# Shaping a minibinder for a Teredinibacter turnerae barrel protein

The surface this binder covers is a patch of beta strands bordered by loops and a short helix, with hydrophobic side chains lying among polar and acidic ones. It belongs to an outer membrane beta-barrel protein from Teredinibacter turnerae. The 72-residue binder lays its third helix across the patch and rests its first helix along one edge.

Target sequence: MQVTKIIKFIFLPVALLSMNAFSSEKFVGIDYKYLNYNPVGVHEKISAAAINLEFLFNEYYSTEIYVGSGLNKVNLESELSEIEVDIGLLWGISFKAQYPVSDRFSLYAKAGYNEVTGRAEALDYNISSTDTESDQLYGLGFSFEIKKNNQLYIEYASYIHDSQIEFDGVSIGYKYKI

Starting binder: SEEKRRKLKKILKELKKAHRKAKGAGPKGKEGKERYEDLKRAVWVAKHLINGEPVNPDDLIFFFAHTEKLLQ

Predicted structure:
Amino acid sequence: MQVTKIIKFIFLPVALLSMNAFSSEKFVGIDYKYLNYNPVGVHEKISAAAINLEFLFNEYYSTEIYVGSGLNKVNLESELSEIEVDIGLLWGISFKAQYPVSDRFSLYAKAGYNEVTGRAEALDYNISSTDTESDQLYGLGFSFEIKKNNQLYIEYASYIHDSQIEFDGVSIGYKYKI
Amino acid sequence: SEEKRRKLKKILKELKKAHRKAKGAGPKGKEGKERYEDLKRAVWVAKHLINGEPVNPDDLIFFFAHTEKLLQ
């Protein structure tokens, strides 16, 4: 077992307990993510779903954690082999700042850290590979309170952004105050 | 399988030939240097795949998506 896996196993529960203890309001949410996955200039779209917990410290600032997984595989055609690509587990933690535009409508921005597991298989060669990437997470979005304790949101976020990988997209989701 | 390993060895031979030719000619400009580095990467990946050694998903995608262009 790698030391980084052990640290993640311990750090996540401690962070959850701390956020719970210092927050006044909490939301649980679920979203659908429609993501650009552009490894080495190959433009593909992958869907994912995630759940999240948001811990509000006041009406402006919160922390959020999410855990999600890919929903589909994408096939890339090439002369040498058909390549199957998907994402596995993804998770992150972020700080979120929101600005109420009206009684029911808010704009928000978030920044944090996340990890995304990618998988690829060359089908004609039966060769597969899996690896986990991490990067700073940045997001912008808005939320709308449809009724008491119930919010819809739409978000654009960058999860991985470096010279070889671009992983970003739109999420549409729902949050409930617990 | 042995057939897949044989195909990879044939591809590796062609990649090494293209790499040596690019090195000998002296890669010039942005495109020439990128092609030279791409050939090096492709050779590296082919050797790893032939030997059963691990490659990450980005290298796997790179190899199978781009090797045809590199050999043209």

All structures and binding effects described here are computed, not measured. Each trial mutates the parent, meaning the best binder so far.

## Trial 1: E68→P

Binder E68, in helix 3, lies against target E79, bringing like charges together. Proline here is predicted to be helpful and is carried forward. P68 still touches target E79 and also reaches L80, so the gain probably reflects less repulsion and added nonpolar contact.

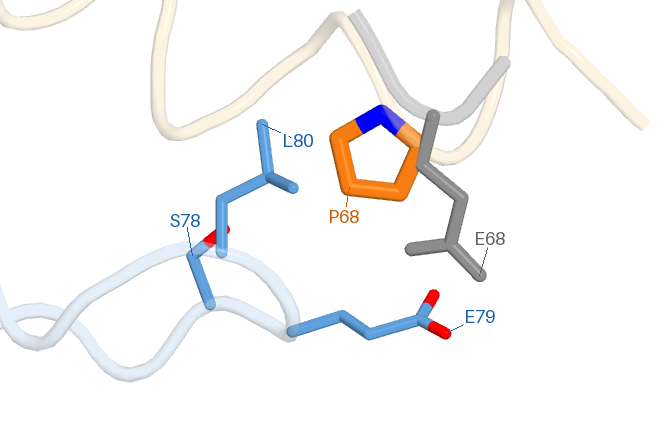
E68→P, with the old side chain in gray, the new one in orange and target S78, E79 and L80 in blue. Each close-up shows one of several predicted models, with close polar atoms joined by dashes; some don't hold up in repeat predictions, and the text doesn't count them.

## Trial 2: K7→M + L60→H

Binder K7, in helix 1, grazes target Y125, while L60, in helix 3, sits on target A120, E121, I127 and S128. The pair is predicted to be very harmful, and the parent stays. The variant has no reliable bound pose. Polar histidine may suit the surface around target A120 and I127 poorly, though neither mutation is tested alone.

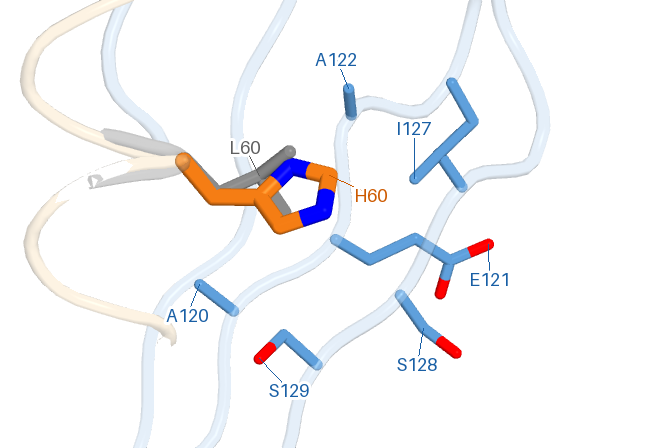
L60→H, with the variant laid onto the parent's pose, near target A120, E121, I127 and S128.

## Trial 3: F64→A

In helix 3, binder F64 nestles among target L80, S81, I83, A122 and Y125, and its backbone hydrogen bonds to target S78. Trimming it to alanine is predicted to be very harmful, so F64 remains. No dependable complex emerges, likely because a methyl group cannot fill the hydrophobic space the ring occupies.

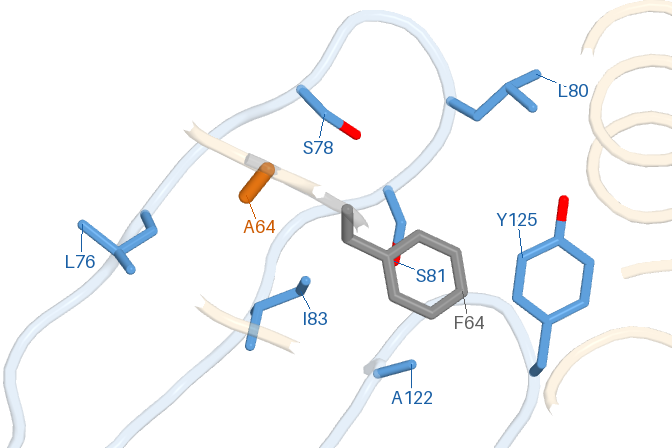
F64→A among target L80, S81, I83, A122 and Y125.

## Trial 4: L8→K + F64→S

Binder L8, in helix 1, leans on target Y125, which also borders the pocket holding binder F64. This combination is predicted to be severely harmful and is dropped. The binder again cannot be placed with confidence. Losing the ring could be explanation enough, leaving the lysine's effect unknown.

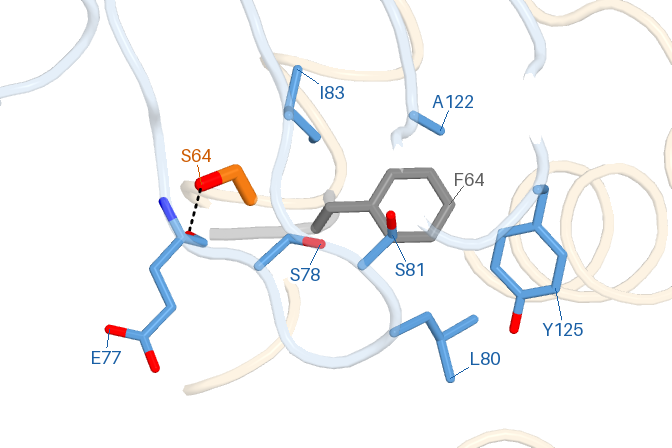
F64→S with target S78, L80, I83, A122 and Y125.

## Trial 5: P57→N

Binder P57 begins helix 3, over target R119, S129, T130 and D131. Asparagine is predicted to be harmless but no better, so proline stays. N57 hydrogen bonds with target G118, S129 and D131, while the bonds from binder V55 to target S129 and binder D58 to target Y37 disappear. The gains and losses plausibly cancel.

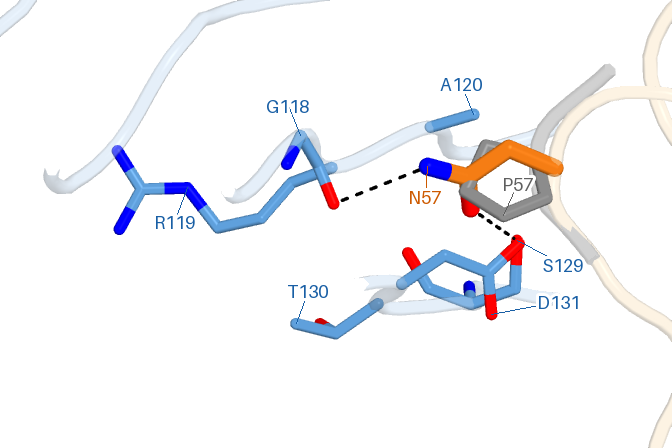
P57→N beside target G118, S129, T130 and D131.

## Trial 6: K4→N + L60→I

Binder K4, in helix 1, touches target Y125, and binder L60 covers target A120, E121, I127 and S128. Together the mutations are predicted to be helpful, and both enter the parent.

N4 keeps the contact with target Y125 and adds a hydrogen bond to its backbone, while I60 trades target E121 for S129. Binder K7 also settles against that tyrosine. The short amide may secure the edge of the site, or the branched isoleucine may fit the strands better, but their contributions cannot be separated.

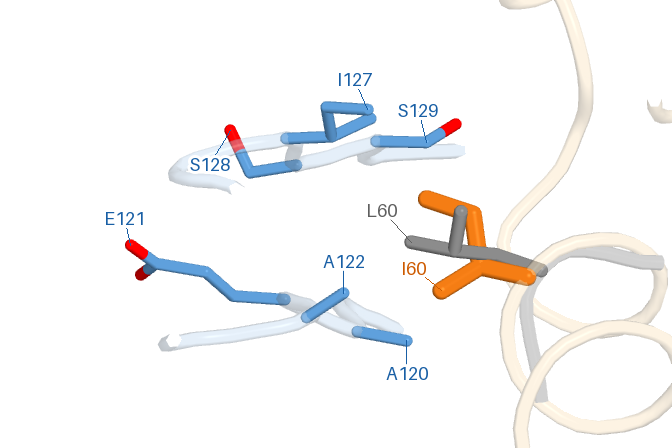
L60→I against target A120, E121, I127, S128 and S129.

## Trial 7: I60→L + A65→M

Binder I60 rests on target A120, I127, S128 and S129. Farther along helix 3, A65 only skims target V42, S78 and I83. The predicted effect is neutral, and the parent is unchanged. M65 reaches target L76 and E77, while L60 meets target A120 and E121 but leaves the strand carrying I127. New contact in one place may offset a loss in the other.

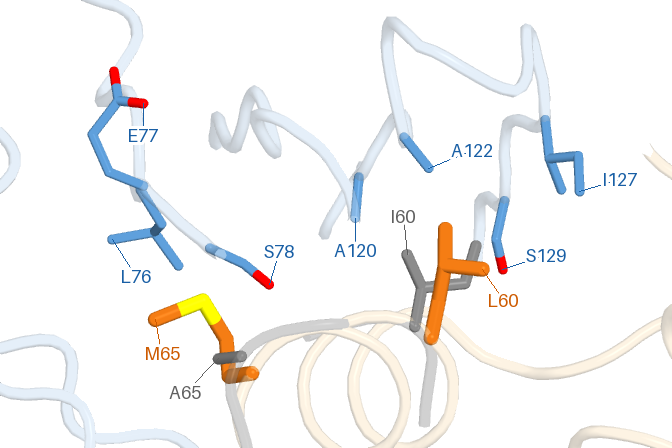
I60→L + A65→M with target L76, E77, A120, I127 and S129.

## Trial 8: N4→P + P57→V

Binder N4 hydrogen bonds to the backbone of target Y125, and binder P57 lies on target R119, A120 and S129 through D131. Predicted to be harmful, the pair is set aside. P4 still touches the tyrosine but has no hydrogen bond donor, and V57 loses target A120. Binder D58 and I61 also part from target Y37. Either mutation could be responsible.

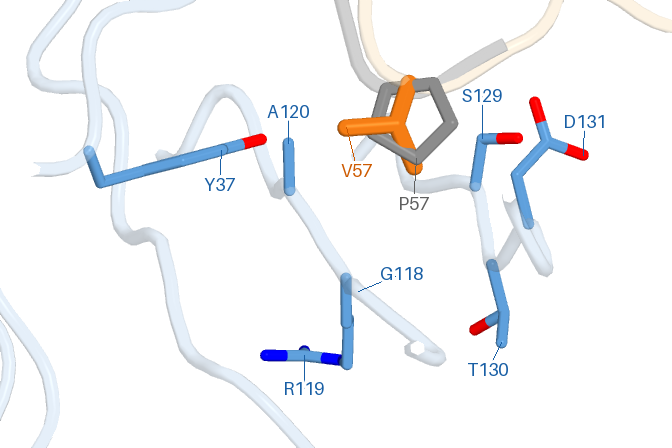
P57→V near target Y37, R119, A120, S129 and D131.

## Trial 9: F63→V + F64→Y

In helix 3, binder F63 just brushes target L80, while its neighbor F64 fills the pocket formed by target L80, I83, A122 and Y125. The change is predicted to be very harmful, and both phenylalanines stay. There is no trustworthy pose to inspect. The pocket may lack room or a partner for tyrosine's hydroxyl, although valine at 63 could also unsettle the helix.

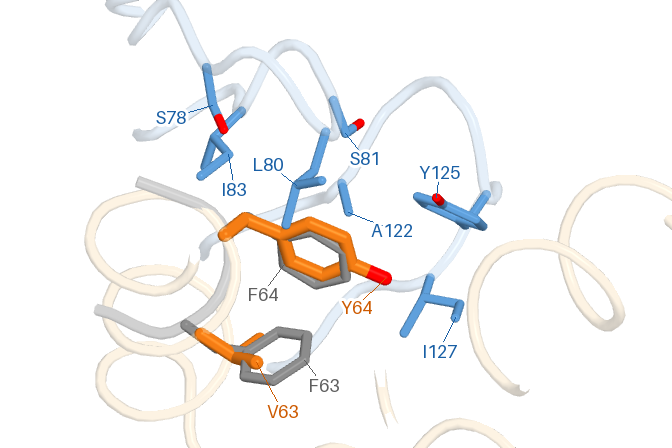
F63→V + F64→Y with target L80, I83, A122 and Y125.

## Trial 10: T67→W

Binder T67, in helix 3, sits against target L80. Tryptophan is predicted to be strongly harmful and is not kept. W67 still meets that leucine, but binder D58 loses its hydrogen bond to target Y37, and binder H66 leaves target V42. The bulky ring may nudge the helix, though these changes hardly explain so large an effect.

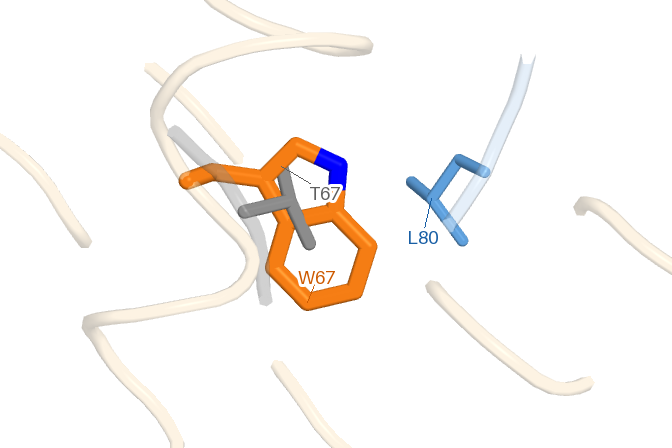
T67→W next to target L80.

## Trial 11: N56→T + D58→V

Binder N56, in the loop before helix 3, lightly touches target S129, D131 and Q164. Binder D58 hydrogen bonds to target Y37 and contacts P39 and I165, but lies near the target's acidic E133. These mutations are predicted to be helpful, and both are carried forward.

T56 remains peripheral, whereas V58 rests on target V40, Q164 and I165. Binder R41, in helix 2, gains a hydrogen bond to target Q164. Replacing a repelled charge with a nonpolar group plausibly outweighs the lost bond to target Y37, but the threonine may contribute too.

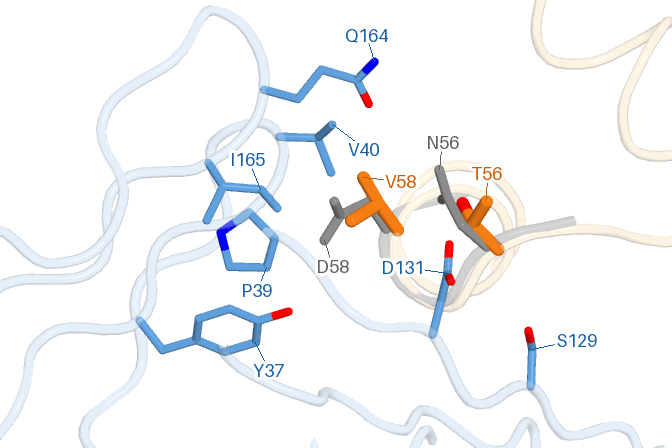
N56→T + D58→V with target Y37, V40, D131, Q164 and I165.

## Trial 12: K7→R

Binder K7 now lies against target Y125. Arginine is predicted to be harmless, with no advantage, so the parent keeps lysine. R7 makes the same contact, suggesting that either long, positive side chain serves here.

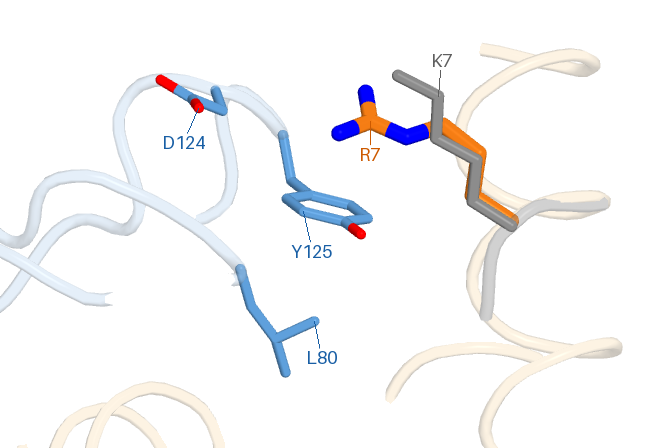
K7→R near target L80, D124 and Y125.

## Trial 13: N4→M + H66→M

Both binder residues hydrogen bond to the target's backbone, N4 at Y125 and H66, from helix 3, at V40. The methionines are predicted to be harmful and are discarded. M4 touches target Y125 and M66 touches target G41, but both bonds are gone. Nonpolar contact seems a poor substitute at one or both sites.

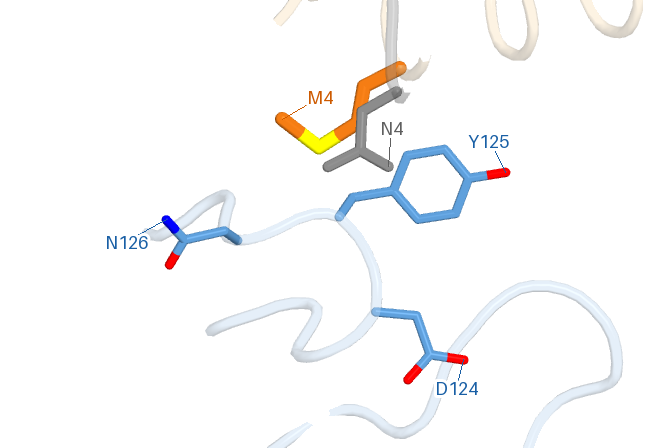
N4→M beside target D124, Y125 and N126.

## Trial 14: L8→E + V55→S

Binder L8 presses on target Y125, and the backbone of binder V55, in the loop, hydrogen bonds to target S129. The result is predicted to be very harmful, leaving the parent in place. Both interactions persist, though binder I60 loses target A120, so the contacts explain little. Polar replacements may weaken hydrophobic packing at the interface or within the binder.

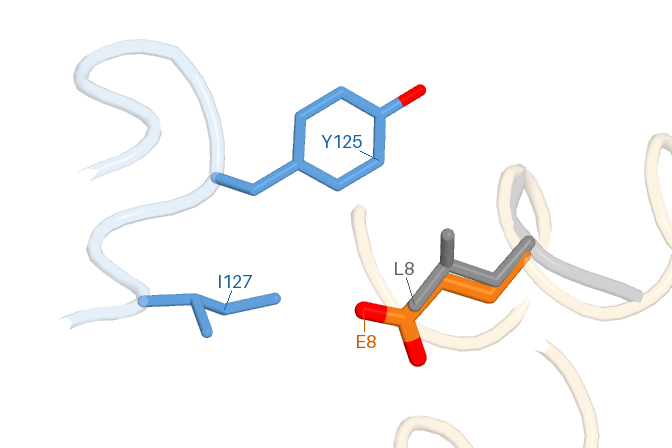
L8→E with target Y125 and I127.

## Trial 15: N4→Y + F63→M

Binder N4 bonds to the backbone of target Y125, while binder F63 has only glancing contact with target L80. This pairing is predicted to be harmful and is not adopted. Y4 spreads over target D124, Y125 and N126 without the hydrogen bond, and M63 stays marginal. Wider contact may not repay the lost bond, although position 63 could share the blame.

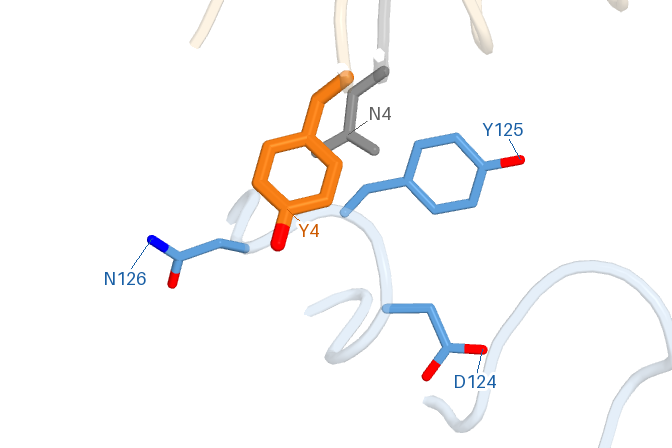
N4→Y against target D124, Y125 and N126.

## Trial 16: F62→Y + H66→Q

From helix 3, binder F62 leans on target V40, and binder H66 hydrogen bonds to that valine's backbone. Changing both is predicted to be harmful, so the parent stands. Y62 preserves its contact, but Q66 loses the bond and scarcely reaches the valine. That loss is a likely cause, though a cost from the new hydroxyl cannot be excluded.

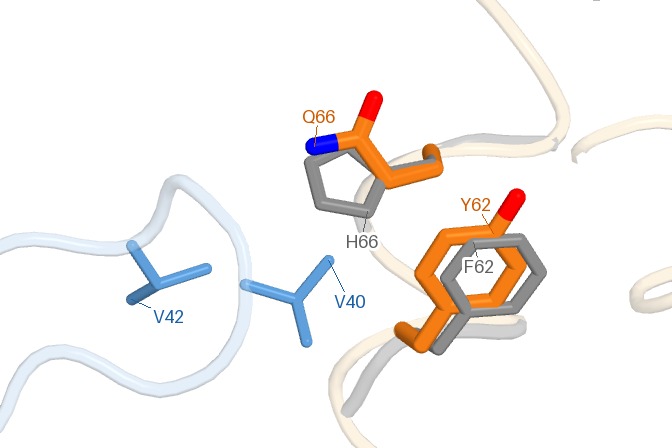
F62→Y + H66→Q near target V40 and V42.

## Trial 17: V55→I + V58→I

Binder V55 bonds through its backbone to target S129, and binder V58 contacts target V40, Q164 and I165. The isoleucines are predicted to be harmless but bring no gain, and the valines remain. I55 keeps the bond, and I58 retains target V40 and I165. Both positions appear to accept a slightly larger branched side chain.

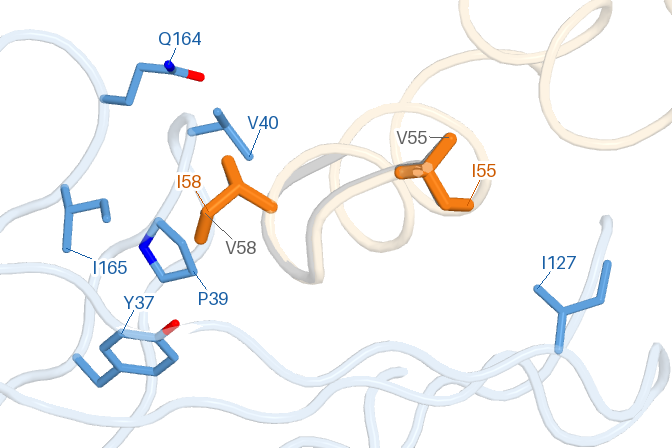
V55→I + V58→I with target V40, I127, Q164 and I165.

## The best design

The best design carries K4→N + N56→T + D58→V + L60→I + E68→P. It is predicted to bind far better than the start, and its interface is modelled with confidence.

Final binder: SEENRRKLKKILKELKKAHRKAKGAGPKGKEGKERYEDLKRAVWVAKHLINGEPVTPVDIIFFFAHTPKLLQ

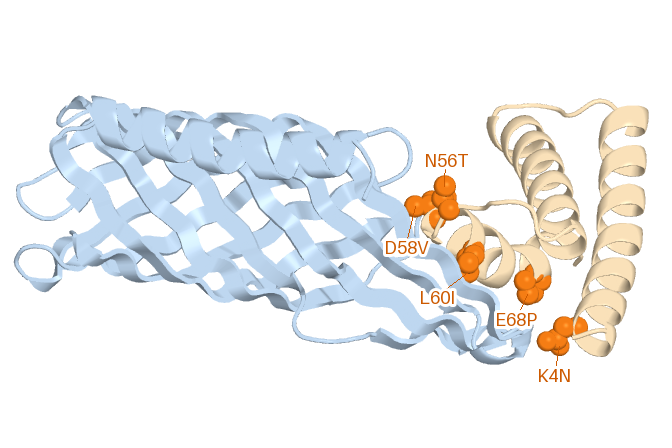
The whole final complex, with the target in pale blue, the binder in pale orange and side chains that differ from the start as orange spheres.

## What this target wants from a binder

The predictions favor a hydrophobic face on helix 3, anchored by phenylalanine at binder position 64 among target L80, I83, A122 and Y125. Binder P57, I60 and I61 cover the strands with nonpolar side chains, while F62 and a valine or isoleucine at 58 meet target V40. On helix 1, leucine at 8 and lysine or arginine at 7 lie against target Y125.

Around that core, the favored designs hydrogen bond to the target's backbone, through binder N4 to Y125 and binder H66 to V40. Every variant that gives up either bond fares worse, though each carries a second mutation. In the loop, valine or isoleucine suits binder position 55, whose backbone bonds to target S129.

The predictions disfavor acidic residues at binder positions 58 and 68, near target E133 and E79, and prefer proline at 68. They also argue against shrinking F64 or placing tryptophan at 67. With less certainty, because the mutations come in pairs, they discourage tyrosine at 64 and polar side chains at 8, 55 and 60.